Biochemist: The target is thiamine phosphate synthase from Parvularcula marina: MAPPMPDIASNVRSLCEAATALRQAAPVWPGALPPFSLVLFTDDRRQADLLSLLREVPEAGDVPPLAVLFRHDGLPAEARRALAAETMAVTKAKGHFFLTARMVLAGADGSHACPSTGFVSWPVHDAAEARIAEEKSADFGFVSPVWPTASHEDAQPLGAENAAALARRMSIPAFALGGMTADSACGLHGLPFYGMGVIGAWSG

The starting minibinder is: SDEERAAYRASLERDLAEKTADLAEVQAEIAERAANGEPPEPESPPNREVTPEDIERFYEKFIAKLRRLLAQ

Predicted structure:
């Protein structure tokens, strides 16, 4: 018997609950908090039919508002921009926020690792990048990689202690990223994370 | 070029208008809660629920950033 098809709606509901639990266990936050605690990262190697997967994501109201962060770095530039625009339309129709990695797209709520006039998020792998996020006037940041990730390989994960130390240095809300699942989020309870970003956990 | 600067400023103005409207929505929720007898929450108590006031501060900080960019 073949394994069951991934249930995107169930995955996303569980992740929303985990992000809420992570946030609620956090001892201290910066004083300004974005309207979402869960960020769904896209990836061209994991998500061959991105739009079909996104259509199964619950609407805001059925779950808390979340953000979709479009990456798909492996696509040629024109195809990447076209898919980003389609992804944005689906995402915003569901009442969720839409961000683009390393590009600016008109109508998007913001960008990641690229300045824009919308919300800006920045990656934080160490103290130097925490300073860069401040210099770039980022509105929030992703501390990564917190846990070992299935996609690679020999990157040294930060672990809970080092990830928390980076989050404490930030003047903006910290989101945990790297190996994040509903289960692994439990390892960060009590630490200063407002939310989390997930890549494989939502899409199966 | 003058065209590139104009497009950038138009983008800033568009984002400012959109996020100002989003802020107004959050402020309406705060006002509704106050009308129902719910006091505002302080900014940073540990282990508390996220409030509309936390989100209001986020939008206000963001809008202030956009205004600084427009003033340049």
């Amino acid at each position: 018997m073949a394994p069951p098809m991934p249930d995107i709606a169930s995955n996303v509901r569980s992740l929303c609950e985990a992000a809420t639990a992570l946030r609620q266990a956090a001892p201290v936050w910066p004083g300004a908090l974005p309207p979402f605690s869960l960020v769904l990262f896209t990836d061209d190697r994991r998500q061959a039919d991105l739009l079909s997967l996104l259509r199964e994501v619950p609407e805001a109201g059925d779950v808390p508002p979340l953000a979709v962060l479009f990456r798909h770095d492996g696509l040629p530039a024109e195809a990447r921009r076209a898919l980003a625009a389609e992804t944005m339309a689906v995402t915003k129709a569901k009442g969720h926020f839409f961000l683009t990695a390393r590009m600016v797209l008109a109508g998007a709520d913001g960008s990641h690792a690229c300045p824009s006039t919308g919300f800006v998020s920045w990656p934080v792998h160490d103290a130097a990048e925490a300073r860069i996020a401040e210099e770039k006037s980022a509105d929030f940041g992703f501390v990564s990689p917190v846990w070992p990730t299935a996609s690679h390989e020999d990157a040294q994960p930060l672990g809970a202690e080092n990830a928390a130390a980076l989050a404490r240095r930030m003047s903006i809300p910290a989101f945990a990223l790297g190996g994040m699942t509903a289960d692994s989020a439990c390892g960060l309870h009590g630490l200063p994370f407002y939310g989390m970003g997930v890549i494989g956990a939502w899409s199966g | 070029s003058d065209e590139e600067r104009a497009a950038y400023r138009a983008s800033l103005e568009r984002d400012l208008a959109e996020k100002t409207a989003d802020l107004a929505e959050v402020q309406a929720e705060i006002a509704e809660r106050a009308a129902n007898g719910e006091p505002p929450e302080p900014e940073s108590p540990p282990n508390r629920e996220v409030t509309p006031e936390d989100i209001e501060r986020f939008y206000e900080k963001f809008i202030a950033k956009l205004r600084r960019l427009l003033a340049q």

Structural biologist: Every structure and binding outcome here is computed, and none is measured.

Biochemist: What does P46D do in the binder's loop?

Structural biologist: It ranks worse than the start, which we keep. Neither version has a reliable placement on the target, so contacts cannot explain the difference.

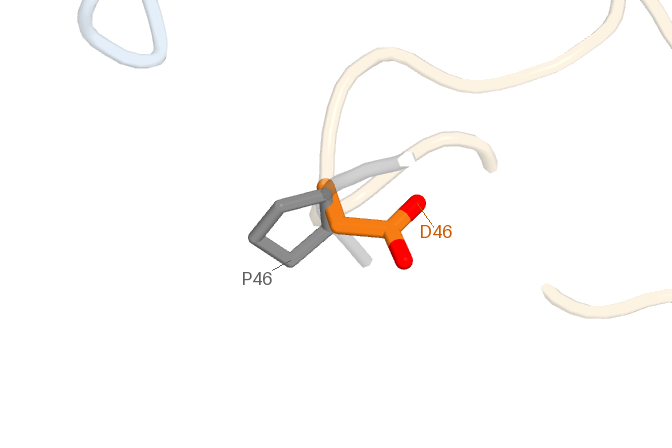
P46D, with the old binder overlaid on the new pose, the old side chain gray and the new orange; target residues, blue in close-ups, are too distant to appear. Here and below, any dashes link polar atoms that lie close in one sampled model; some don't hold up in repeat predictions, and the text doesn't count them.

Biochemist: How about Y59F, in helix 2?

Structural biologist: Predicted affinity rises, making this the best design so far. The binder now has a defined pose, with F59 against the target's P35 and F97. Removing the hydroxyl probably suits these nonpolar neighbors, since burying an unpaired polar group is costly.

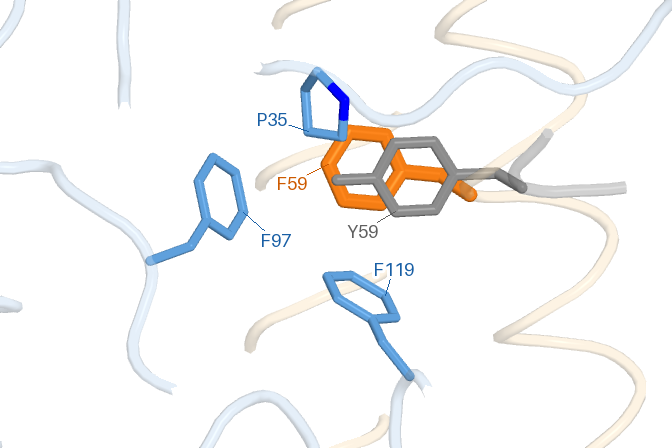
Y59F with target residues P35, F97 and F119.

Biochemist: And R48M, back in the loop?

Structural biologist: Computed binding goes down, so R48 stays. It only grazes the target's W29, yet with methionine the pose becomes uncertain. Such a marginal contact hardly explains that.

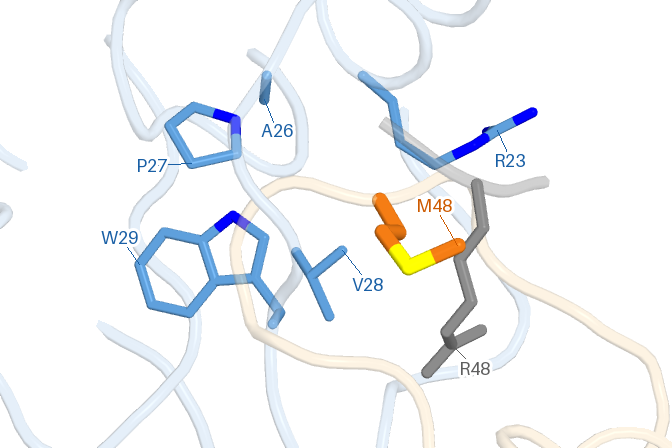
R48M overlaid on the earlier pose, near target residues R23 and A26 to W29.

Biochemist: What comes of L12Y/E49N/R57F/F58I?

Structural biologist: The set ranks far worse and is dropped. Beforehand, L12 rests on the target's T117, E49 brushes Q24 and R57 lies against A32. F58 reaches widest, touching the target's A32 to P35, F119 and D139. The variant has no dependable pose. Losing that ring is a plausible cause, but these edits cannot be separated.

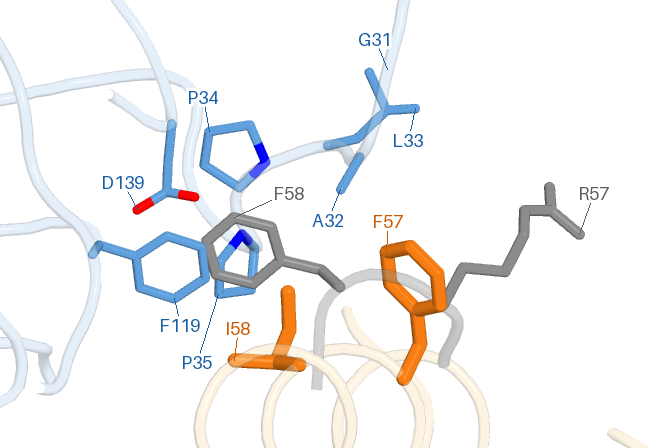
F58I and R57F with target residues G31 to P35, F119 and D139.

Biochemist: What about the loop edit P45I?

Structural biologist: The ranking is essentially unchanged, and we keep proline. Neither side chain makes lasting contact with the target. The binder's R57 gains a hydrogen bond to the target's G31 backbone, without evident benefit.

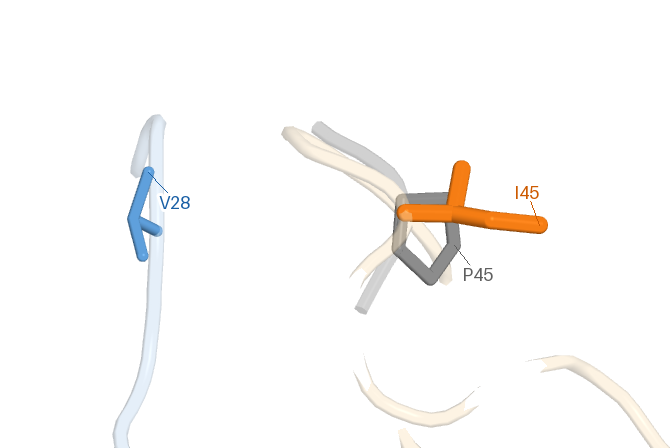
P45I with target residue V28.

Biochemist: How does K19Q/E43P/D54Q/I55V fare?

Structural biologist: It is predicted to destabilize the complex, so we leave it. In the best design so far, K19 forms a salt bridge with the target's D109, D54 pairs backbone to backbone with L33, and I55 touches P35. Loop residue E43 has no consistent partner. The edits leave the pose unresolved, and none can be blamed individually.

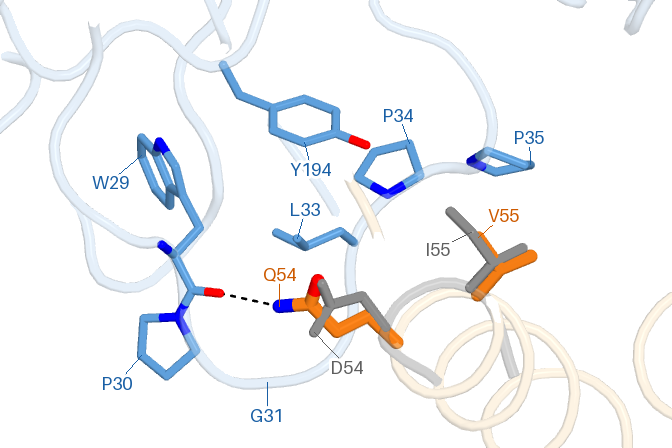
D54Q and I55V with target residues including W29, G31, L33 and P35.

Biochemist: And E18Q/D54N/I55L/F58N?

Structural biologist: Predicted affinity falls sharply, and these are discarded. Glutamine removes the charge that pairs E18 with the target's K92, while asparagine replaces the broad F58 ring with a small polar group. Either could matter, as could the edits beside the target's L33 and P35. No clear pose remains.

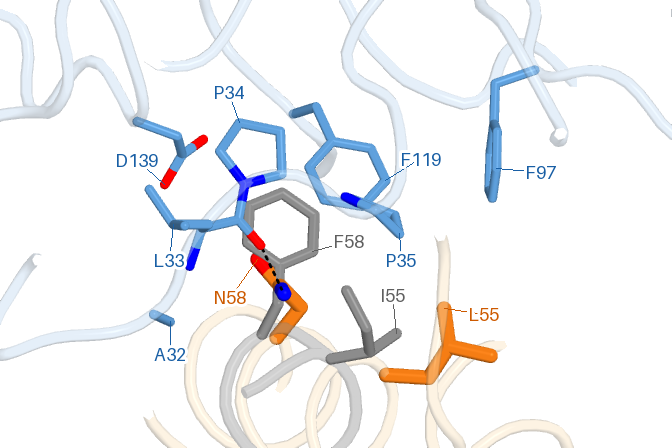
F58N and I55L with target residues A32 to P35, F97, F119 and D139.

Biochemist: What happens with K19L alone, in helix 1?

Structural biologist: Computed binding drops steeply, so lysine stays. K19 lies against the target's F119 and pairs with D109, although the target's positive K92 is close. With leucine the placement is unreliable. I infer that this spot needs lysine's polar, charged tip as well as its hydrocarbon stem.

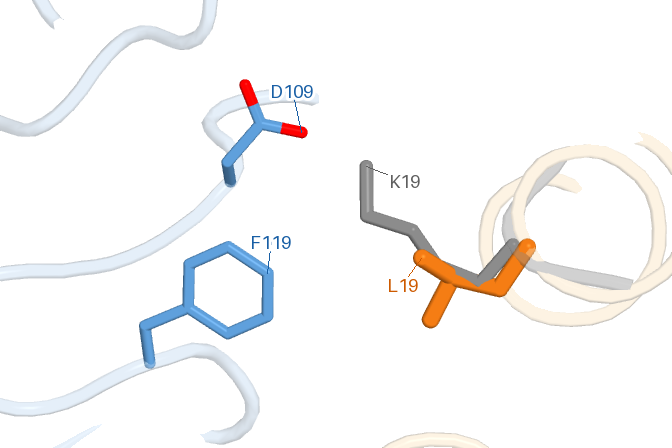
K19L overlaid on the earlier pose, with target residues D109 and F119.

Biochemist: And F58L by itself?

Structural biologist: That ranks far worse, and we retain F58. Leucine is hydrophobic too, yet the pose is no longer dependable. A broad, flat ring seems necessary to span from the target's A32 to P35 stretch across to F119 and D139, which also fits the sets containing isoleucine and asparagine here.

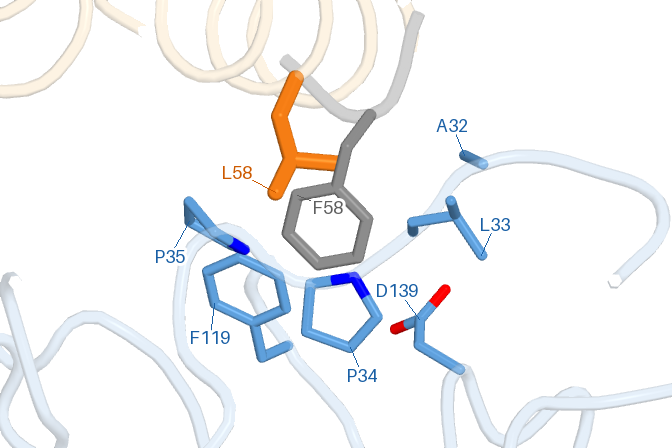
F58L with target residues A32 to P35, F119 and D139.

Biochemist: Where does Y8E/L12H/I55A/K61D land?

Structural biologist: Predicted affinity falls, and the set is left behind. Y8 and L12 normally lean on the target's T117, I55 meets P35, and K61 forms a salt bridge with D139. The variant's position is uncertain. Reduced nonpolar contact and an acid facing D139 could both contribute.

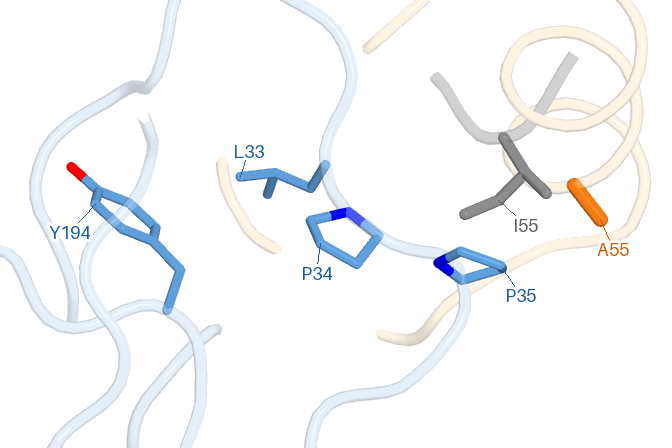
I55A with target residues L33 to P35 and Y194.

Biochemist: What does D54Q do on its own?

Structural biologist: Computed binding goes up greatly, giving a new best design so far. Q54 keeps aspartate's contacts with the target's L33 and adds hydrogen bonds to the W29 and G31 backbone. Glutamine is longer and can donate hydrogen bonds, which probably suits that loop's carbonyls. The same edit appeared in round six, where its companions apparently masked the benefit.

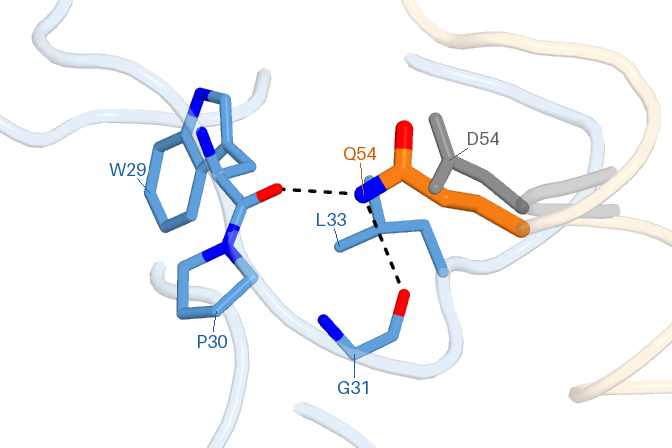
D54Q with target residues W29, P30, G31 and L33.

Biochemist: How about D22Y/N47G/K61R/F62N?

Structural biologist: Together they are predicted to stabilize the complex, and all carry forward. D22 only skims the target's F97, whereas Y22 settles against both F97 and P35. G47 comes lightly against the target's Q24 to A26, where N47 had no steady partner. R61 keeps the D139 salt bridge and adds a hydrogen bond to the S137 backbone. N62 gives up phenylalanine's contact with D139, stays against G118 and F119, and hydrogen bonds to the T117 backbone.

Meanwhile, the binder's K19 trades its salt bridge with the target's D109 for a hydrogen bond to that residue's backbone, and the binder's D15 ends up near D109, a like charge. The extra nonpolar contact and hydrogen bonds may outweigh the costs, but no single edit can take credit.

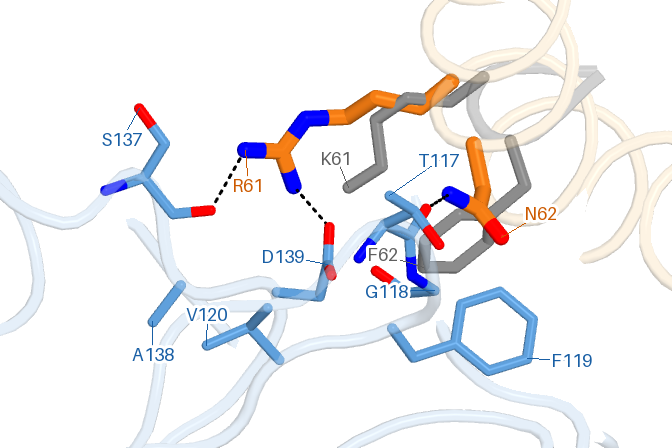
F62N and K61R with target residues T117 to V120 and S137 to D139.

Biochemist: What is the outcome of S44F/G47Y/F58H/K65H?

Structural biologist: It ranks far worse and is set aside, with no trustworthy pose. Bulky rings replace S44 and G47, which lightly touch the target's V28 and Q24 to A26. Histidine is more polar than F58, whose contacts now include the target's F140. It is also shorter than K65, which hydrogen bonds to the target's S116 and G118 backbone. Any of these might contribute.

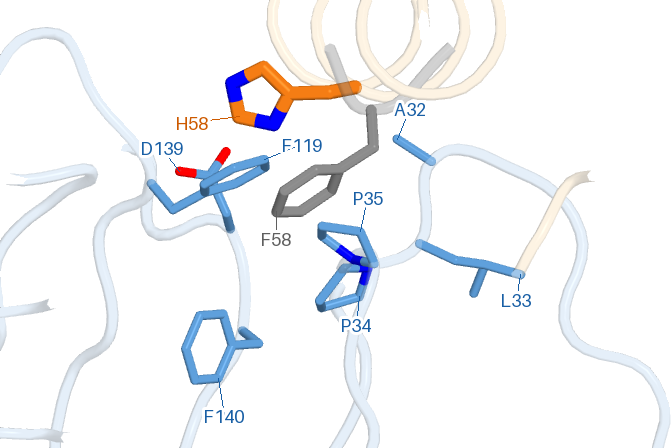
F58H with target residues A32 to P35, F119, D139 and F140.

Biochemist: And P46W/Q54N/R61M/K65H?

Structural biologist: Predicted affinity falls a long way, so none is kept. P46 has only glancing contact with the target's A26 and P27, and tryptophan may crowd it. N54 may fall short of the target's W29, M61 cannot form the D139 salt bridge, and H65 lacks lysine's reach. With the pose unresolved, these remain guesses.

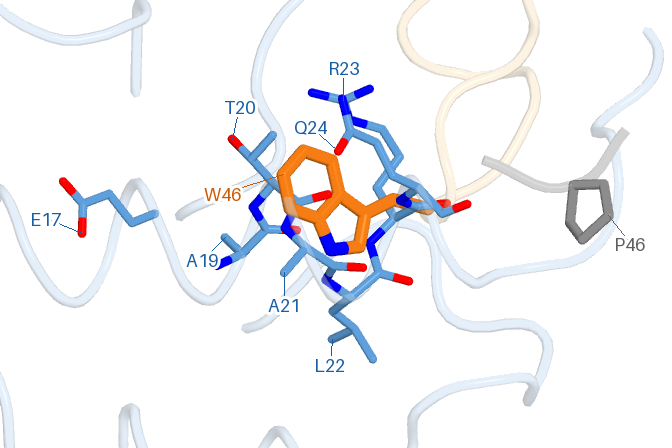
P46W overlaid on the earlier pose, with target residues E17 and A19 to Q24.

Biochemist: What about Y22L/A24E/R61E/N62E?

Structural biologist: This is predicted to destabilize the complex severely, and it is dropped. The binder's A24 has no regular partner, but Y22L removes the ring against the target's P35 and F97. Glutamates replace R61 and N62, losing their side-chain hydrogen bond donors and bringing negative charge near the target's D139. Repulsion is plausible, though the edits are confounded and the pose is uncertain.

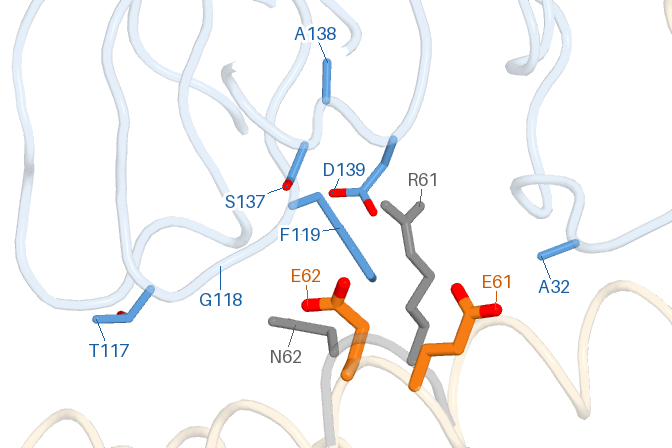
N62E and R61E overlaid on the earlier pose, with target residues including T117 to F119 and S137 to D139.

Biochemist: Which design is best overall?

Structural biologist: The one from round twelve, carrying D22Y/N47G/D54Q/Y59F/K61R/F62N. It ranks far better than the start and has a confidently predicted interface: SDEERAAYRASLERDLAEKTAYLAEVQAEIAERAANGEPPEPESPPGREVTPEQIERFFERNIAKLRRLLAQ

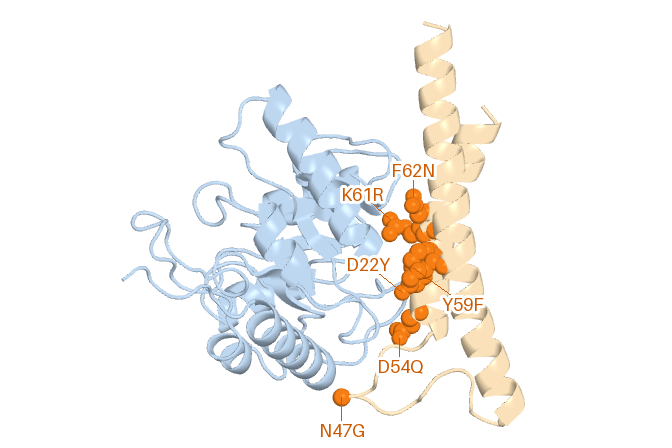
The final complex, with the target pale blue, the binder pale orange and side chains that differ from the start as orange spheres.

Biochemist: So what does this target want from a binder?

Structural biologist: The predictions favor a nonpolar center, with binder F58 and F59, flanked by Y22 and I55, covering the target's patch around P35, F97 and F119. Binder Y8, L12, L66 and L69 gather around the target's T117, while V50 meets R23, L33 and Y194.

Around that center, they favor hydrogen bond donors reaching the target's backbone: binder Q54 to W29, K19 to D109, R61 to S137, N62 to T117, and K65 to S116 and G118. Salt bridges join binder R61 to target D139 and binder E18 to target K92.

Single edits give the firmest support, favoring phenylalanine at 58 and 59, glutamine at 54 and lysine at 19. The predictions argue against leucine at 19 or 58, tyrosine at 59 and aspartate at 54, and against the loop edits P46D and R48M. More tentatively, from combined edits, they disfavor acids facing the target's D139 and histidine at binder position 65.